# Shaping a Minibinder Against Glutaredoxin

A cysteine at the head of a helix, followed by a proline and a tyrosine, is the landmark of the glutaredoxin surface. Proteins of this family use it for thiol–disulfide exchange.

The target sequence is: MSLELYKLPGCPYCAKVETKLDELGLDYVEHEVPSSHSDRDAVESVSGQTGVPVLVDPDHDIDGMPESDDIVAHLEQHYAE

The starting design, a helical minibinder of 70 residues, is: MSFDEAIELLKILGEELVEILKDEEPEFAEIIKLGLNGNVDDMVKKAKKLGYGEDAAWQIRKAVEEARNQ

Here is the predicted structure of the unmutated complex.
Amino acid sequence: MSLELYKLPGCPYCAKVETKLDELGLDYVEHEVPSSHSDRDAVESVSGQTGVPVLVDPDHDIDGMPESDDIVAHLEQHYAE
Amino acid sequence: MSFDEAIELLKILGEELVEILKDEEPEFAEIIKLGLNGNVDDMVKKAKKLGYGEDAAWQIRKAVEEARNQ
């Protein structure tokens, strides 16, 4: 099952998560969201809210985890080795 | 008022939006006010405490910058 990341181009919090994914050598599917929150049905569907970044990690039962610091901690916990 | 509507109005009205919202949306008005005064770190902290996502805080910052350039 693939990791997925919902992101907004230019967002520094999304960049923080992307940097961690790259450091860990992880592949993921990128989902670019629109700037308008009302047009963000996809990320709202997986996470219950319209903010980004949002991680989907099916192998660890993450349906849609918001908050860049929480995402980084999750990746370190499960993928750092 | 939706977040998207608020962002568009902030770009247009700047400080006027703070006065419009202060009685009905006082917490959001304070977030905008902090950003318009240049207190970006405090703006982000308050937005986060009130449950705004990280990119929403960044979008508010960008709208504040646009309003200040008018």

All structures here are predicted, and each effect comes from comparing computed interfaces rather than from measurement. Mutations always refer to the binder, and each is made on the working design, meaning the best one so far.

## Design 1: E54K/D55H

Two neighboring acidic residues in binder helix 5 become lysine and histidine. The starting design cannot be placed reliably on the target, so neither has known contacts. The pair is predicted to weaken binding. The variant's placement is also uncertain, leaving the cause unknown.

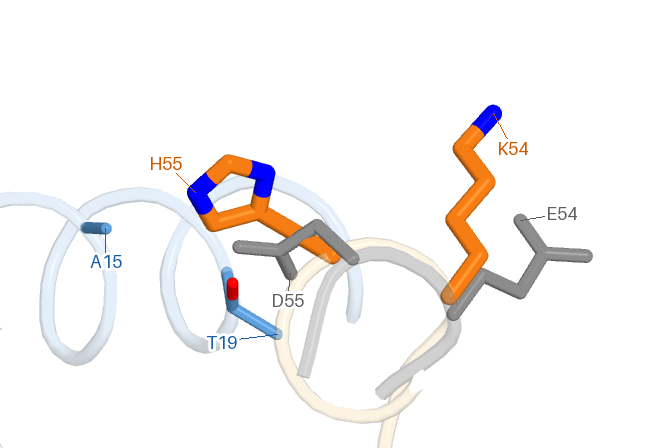
E54K/D55H near target A15 and T19, with the old binder laid onto the new pose, old side chains in gray, new ones in orange and target residues in blue. These views use one predicted model apiece and draw its polar contacts as dashes; the text counts only contacts that most of the models share.

## Design 2: K62Q

Neutral glutamine replaces a helix 5 lysine with no assignable partner. The mutation is predicted to be harmless but brings no gain, so it is left behind. Binder Q62 makes no consistent contact with the target.

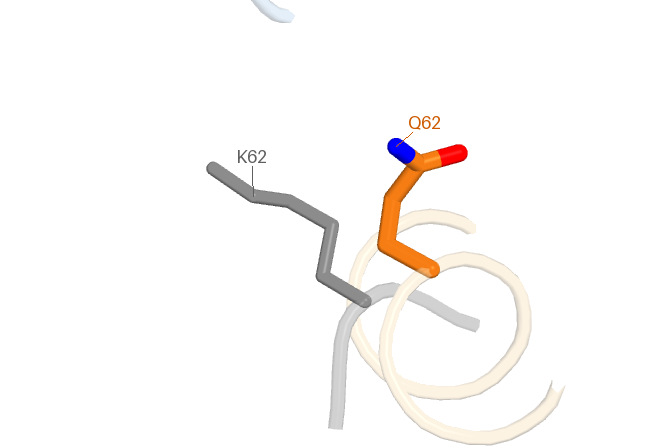
K62Q, with no target residue near enough to draw.

## Design 3: V44I

Binder V44, in helix 4 and without defined contacts, grows by one carbon. In silico, the variant performs about as well as the working design. Its position on the target remains unresolved, and valine stays.

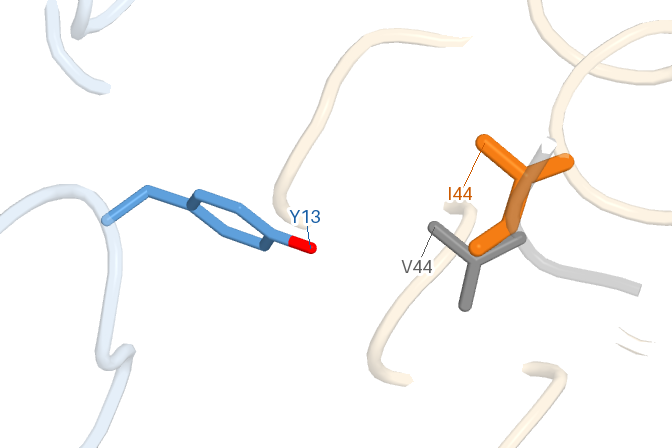
V44I beside target Y13.

## Design 4: D42A

Alanine removes a negative charge from helix 4, at a position whose contacts are unknown. The change is predicted to be tolerated, without benefit. No dependable binding mode emerges, and the working design is unchanged.

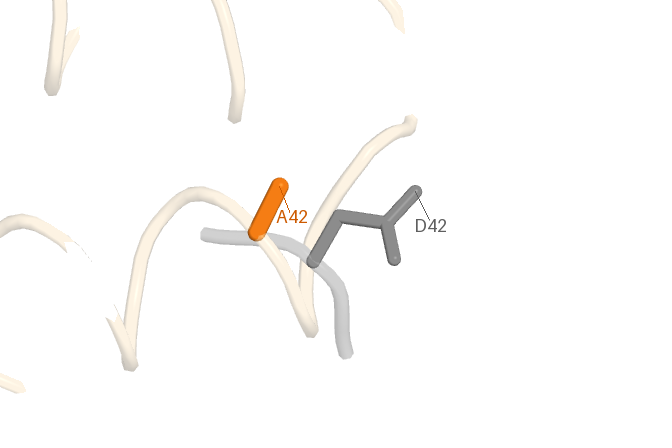
D42A, with no target residue in range.

## Design 5: E54T

Binder E54, still without known partners, becomes a short, neutral threonine. This design underperforms in silico and is set aside. Threonine's branched side chain may suit helix 5 poorly, but there is no trustworthy pose to check.

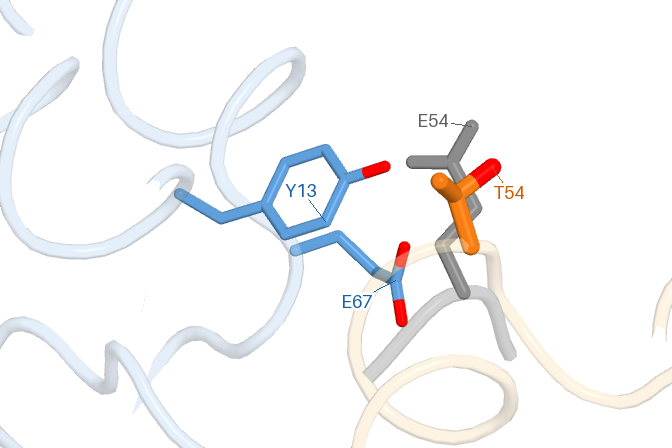
E54T near target Y13 and E67, with the old binder laid onto the new pose.

## Design 6: E54K/A56Q

Lysine at position 54 is now paired with glutamine at 56, also in helix 5; neither original residue has established contacts. The combination is predicted to be harmful. The complex is again unresolved, although designs 1, 5 and 6 share the loss of binder E54, suggesting that glutamate is useful there.

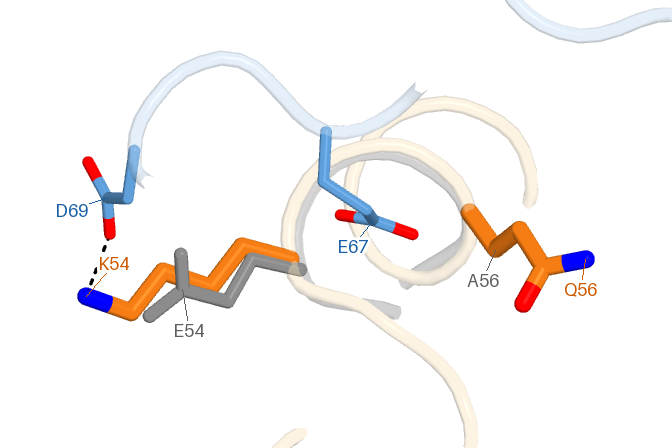
E54K/A56Q near target E67 and D69, with the old binder laid onto the new pose.

## Design 7: D55L

Binder D55, its partners undefined, gives way to leucine, which is similar in shape but nonpolar. Weaker binding is predicted, so the starting sequence remains the working design. No reliable contacts explain the result, but it hints that shape alone is insufficient here.

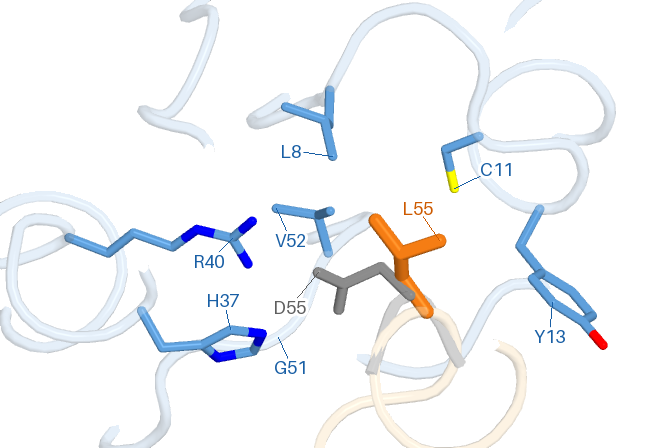
D55L among target L8, C11, H37, R40 and V52.

## Design 8: A67Y

Near the end of helix 5, a large aromatic side chain replaces an alanine with no known contacts. The variant outperforms the start in silico and becomes the working design. Its pose is defined well enough to read, yet binder Y67 has no persistent target contact. The benefit may be indirect, perhaps through the binder's own fold.

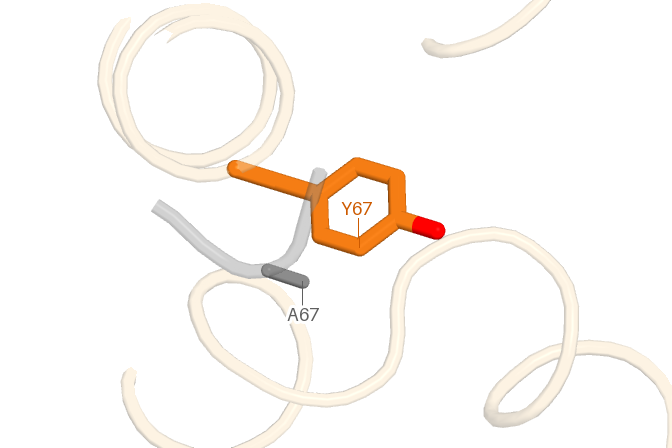
A67Y, with no target residue close enough to show.

## Design 9: D4T/G53H

Binder D4, in helix 1, rests against target S36 and hydrogen-bonds to it and to the backbone of target H37 and S38. Binder G53, in a loop, grazes target Q49 and G51. Replacing both is predicted to be severely damaging, and the binder loses its defined placement. Threonine may fail to reproduce aspartate's hydrogen bonds, or histidine may crowd the target loop; the two effects cannot be separated.

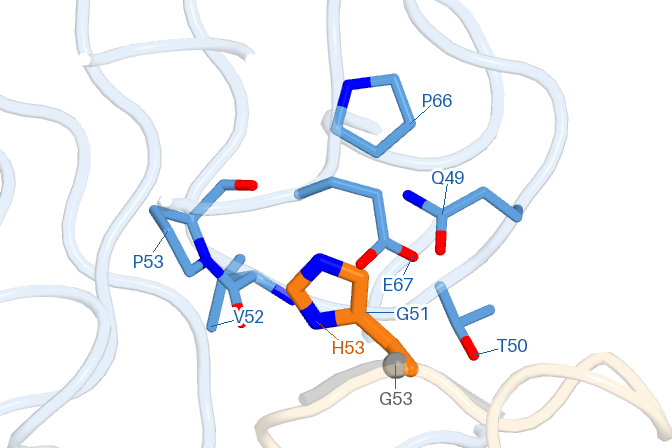
G53H near target Q49, T50 and G51, with the variant laid onto the earlier design's pose.

## Design 10: E54F/D55Y

Both acids become aromatic. Binder E54 lies against target Y13, E67 and S68, hydrogen-bonding to the serine's side chain and backbone despite the like charge of E67. Binder D55 contacts target L8, C11 and V52, forms a salt bridge with target R40, and hydrogen-bonds to target H37 and the V52 backbone.

The design underperforms by a wide margin in silico, and no convincing pose remains. Bulky rings probably cannot substitute for carboxylates in this polar network.

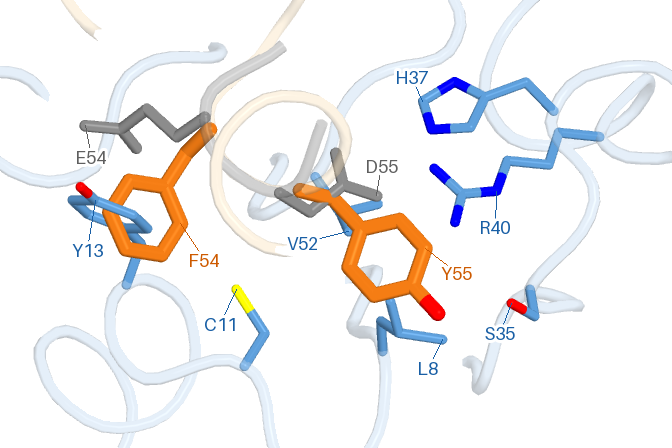
E54F/D55Y near target Y13, H37, R40 and V52, with the variant laid onto the earlier design's pose.

## Design 11: V44I

The mutation from design 3 returns on a binder carrying Y67, where V44 just brushes target Y13. This time it is predicted to strengthen binding, and it is carried forward. Binder I44 also touches that ring only lightly, so the contacts do not explain the gain. The same substitution can fare differently in different backgrounds.

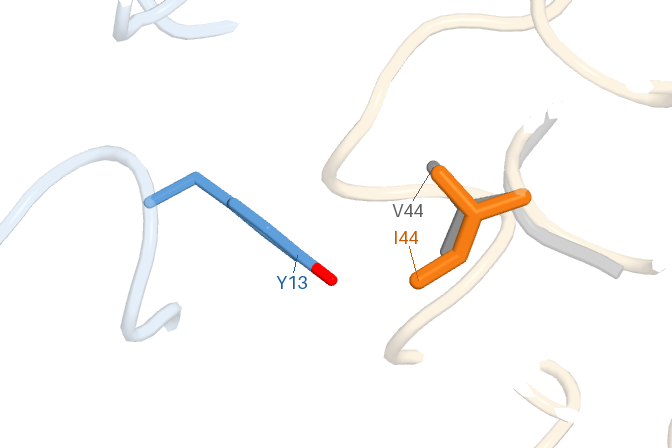
V44I with target Y13 alongside.

## Design 12: F3I

Binder F3, in helix 1, leans on target H37 and is exchanged for the smaller isoleucine. The result greatly outperforms the working design in silico and replaces it.

Binder I3 keeps the histidine contact. Binder Y52 now also packs against target H37, and binder I44 settles onto target Y13, although the hydrogen bond between the backbones of binder D55 and target V52 is lost. A smaller hydrophobic group plausibly lets the surfaces seat more closely.

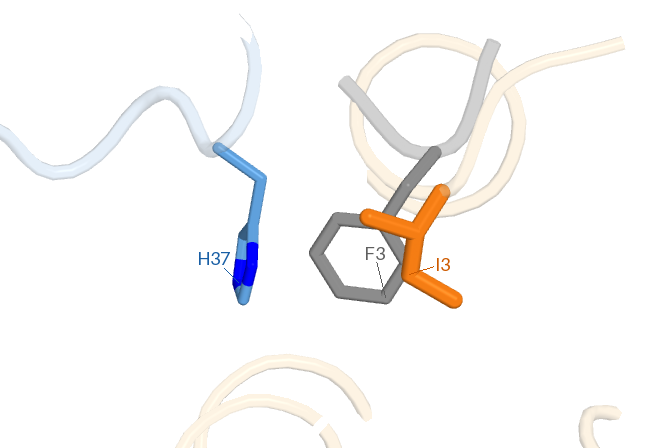
F3I next to target H37.

## Design 13: A47L

Leucine adds bulk at a helix 4 alanine that has no regular contact with the target. The mutation is predicted to weaken binding sharply and is dropped.

Binder L47 does not engage the target either. Elsewhere, binder Q59 gains a hydrogen bond to target S35, but binder I44, K48 and Y52 lose their packing against target Y13, E67 and H37, respectively. In this background, the added bulk may shift how helix 4 meets the target.

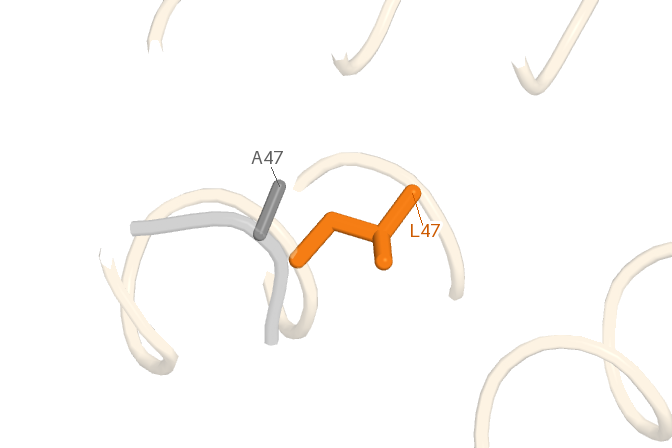
A47L, with the old binder laid onto the new pose and no target residue near enough to draw.

## Design 14: D42A/A47L

The same leucine now comes with alanine at position 42; neither original helix 4 residue holds a target contact. Together the mutations are predicted to be advantageous, and both enter the working design.

Neither new side chain engages the target, but the backbones of binder G51 and target T50 gain a hydrogen bond. Comparison with design 13 shows that D42A helps when L47 is present, perhaps by letting the helix accommodate it. D42A alone was neutral in the starting design and is untested in this background, so leucine's contribution remains unclear.

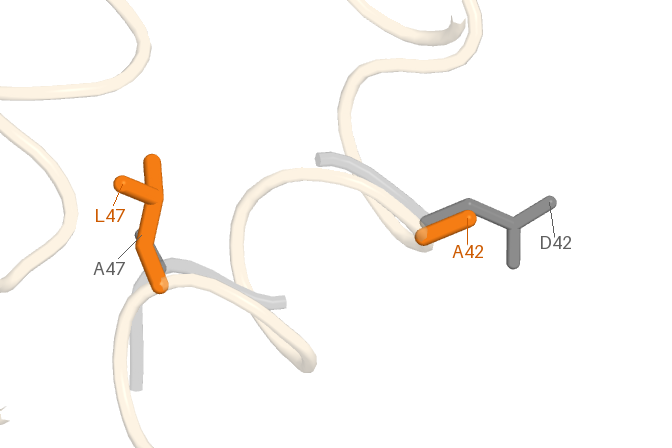
D42A/A47L, with no target residue within drawing range.

## Design 15: G51N/A56L

Two small residues are enlarged: binder G51, the loop residue bonded to the target T50 backbone, and binder A56, which skims target H37. A large loss of binding strength is predicted, and the pose becomes uncertain. The loop may need glycine's conformational freedom, or leucine may not fit beside the histidine. Either or both could be responsible.

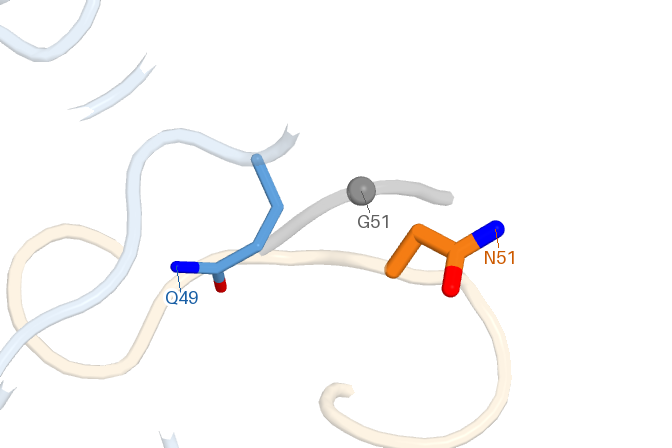
G51N near target Q49, with the variant laid onto the earlier design's pose.

## Design 16: D55E

This mutation keeps the charge and adds one methylene group. In the working design, binder D55 pairs with target R40, lies against target G51 and V52, and hydrogen-bonds to the V52 backbone through its side chain and, once again, its own backbone. The extension is predicted to be highly damaging.

Binder E55 retains the salt bridge and its side-chain contacts with target V52, but loses the backbone pairing and the packing on target G51. Binder E54 gains a backbone hydrogen bond to target E67, and binder W58 reaches target Y13. However, binder I44 leaves that tyrosine, and binder K48 loses its packing and salt bridge with target E67. The longer acid apparently displaces the binder, so length seems to matter alongside charge.

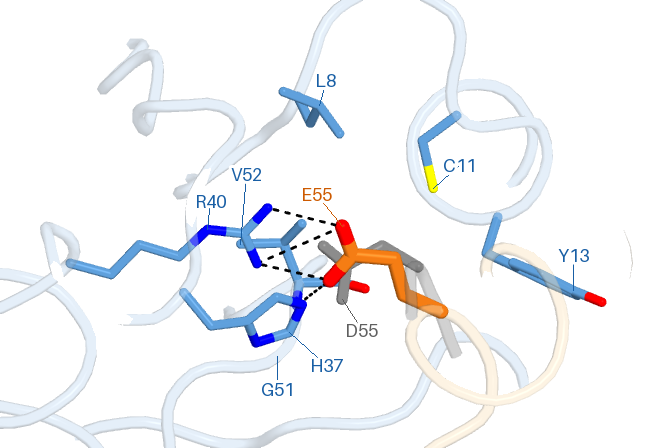
D55E among target H37, R40, G51 and V52.

## Design 17: W58S

Binder W58, in helix 5, covers target L8, G10, C11 and P12, the patch around the landmark cysteine. With serine in its place, the design underperforms badly in silico and cannot be positioned with confidence. A small polar group presumably leaves this largely nonpolar surface uncovered.

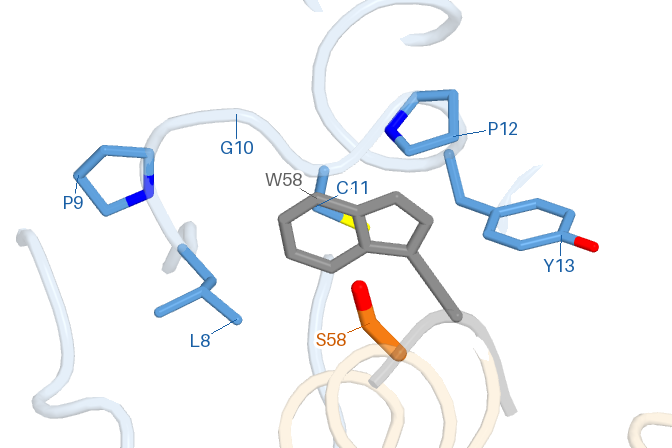
W58S near target L8, G10, C11 and P12, with the variant laid onto the earlier design's pose.

## Design 18: W58H

Histidine puts a smaller, more polar ring in place of the tryptophan over the same patch. It is predicted to be very harmful, again leaving no reliable pose. Taken with serine, this suggests that the position needs a broad hydrophobic face, which aromatic character alone does not supply.

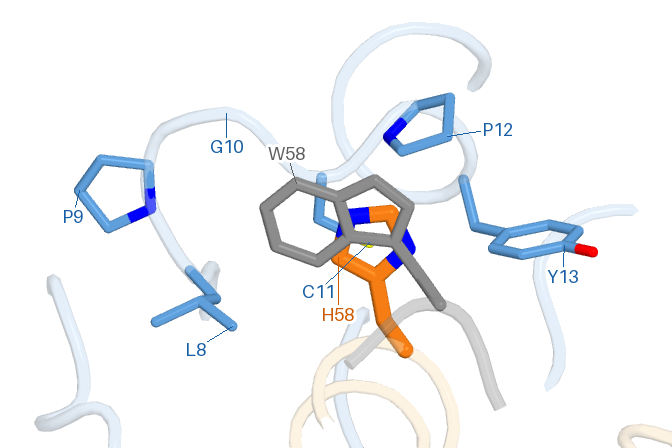
W58H near target L8, G10, C11 and P12, with the variant laid onto the earlier design's pose.

## The resulting binder

Design 14 is the best overall. It carries F3I/D42A/V44I/A47L/A67Y, far outperforms the start in silico and has a confidently predicted interface.

Its sequence is: MSIDEAIELLKILGEELVEILKDEEPEFAEIIKLGLNGNVDAMIKKLKKLGYGEDAAWQIRKAVEEYRNQ

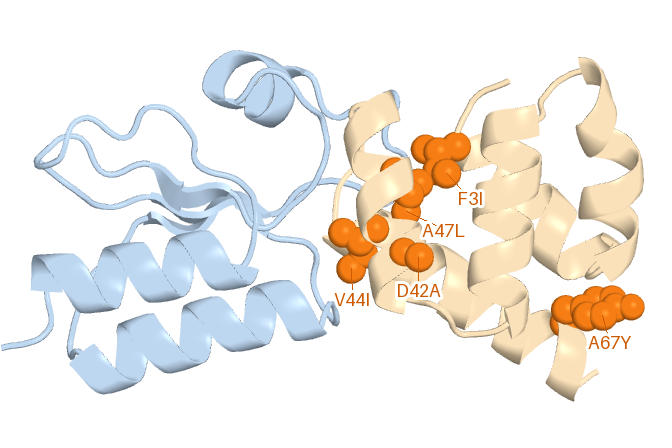
The final complex, with the target in pale blue, the binder in pale orange and side chains that differ from the start as orange spheres.

## What this target wants from a binder

The predictions favor an interface centered on binder helix 5. Position 58 prefers tryptophan over the target surface around C11. Position 55 prefers aspartate, which reaches target R40 while staying close to the target V52 backbone. Glutamate at 54 hydrogen-bonds to target S68, and every design replacing it fares worse despite the nearby target E67. Binder Q59 adds contacts with target L8, S35 and H37, though it is never varied.

Around this center, the models favor isoleucines at binder positions 3 and 44, against target H37 and Y13, respectively. They retain binder D4 bonded to the target's S36–S38 loop, binder K48 paired with target E67, and binder Y52 against target H37.

The predictions disfavor shrinking binder W58, lengthening or neutralizing D55, and introducing L47 without A42. They also caution against replacing binder D4 or enlarging G51, G53 and A56, although that evidence comes only from paired mutations. Binder positions 42, 47 and 67 influence the outcome without steadily touching the target, so changes there are best judged in the context of the whole binder.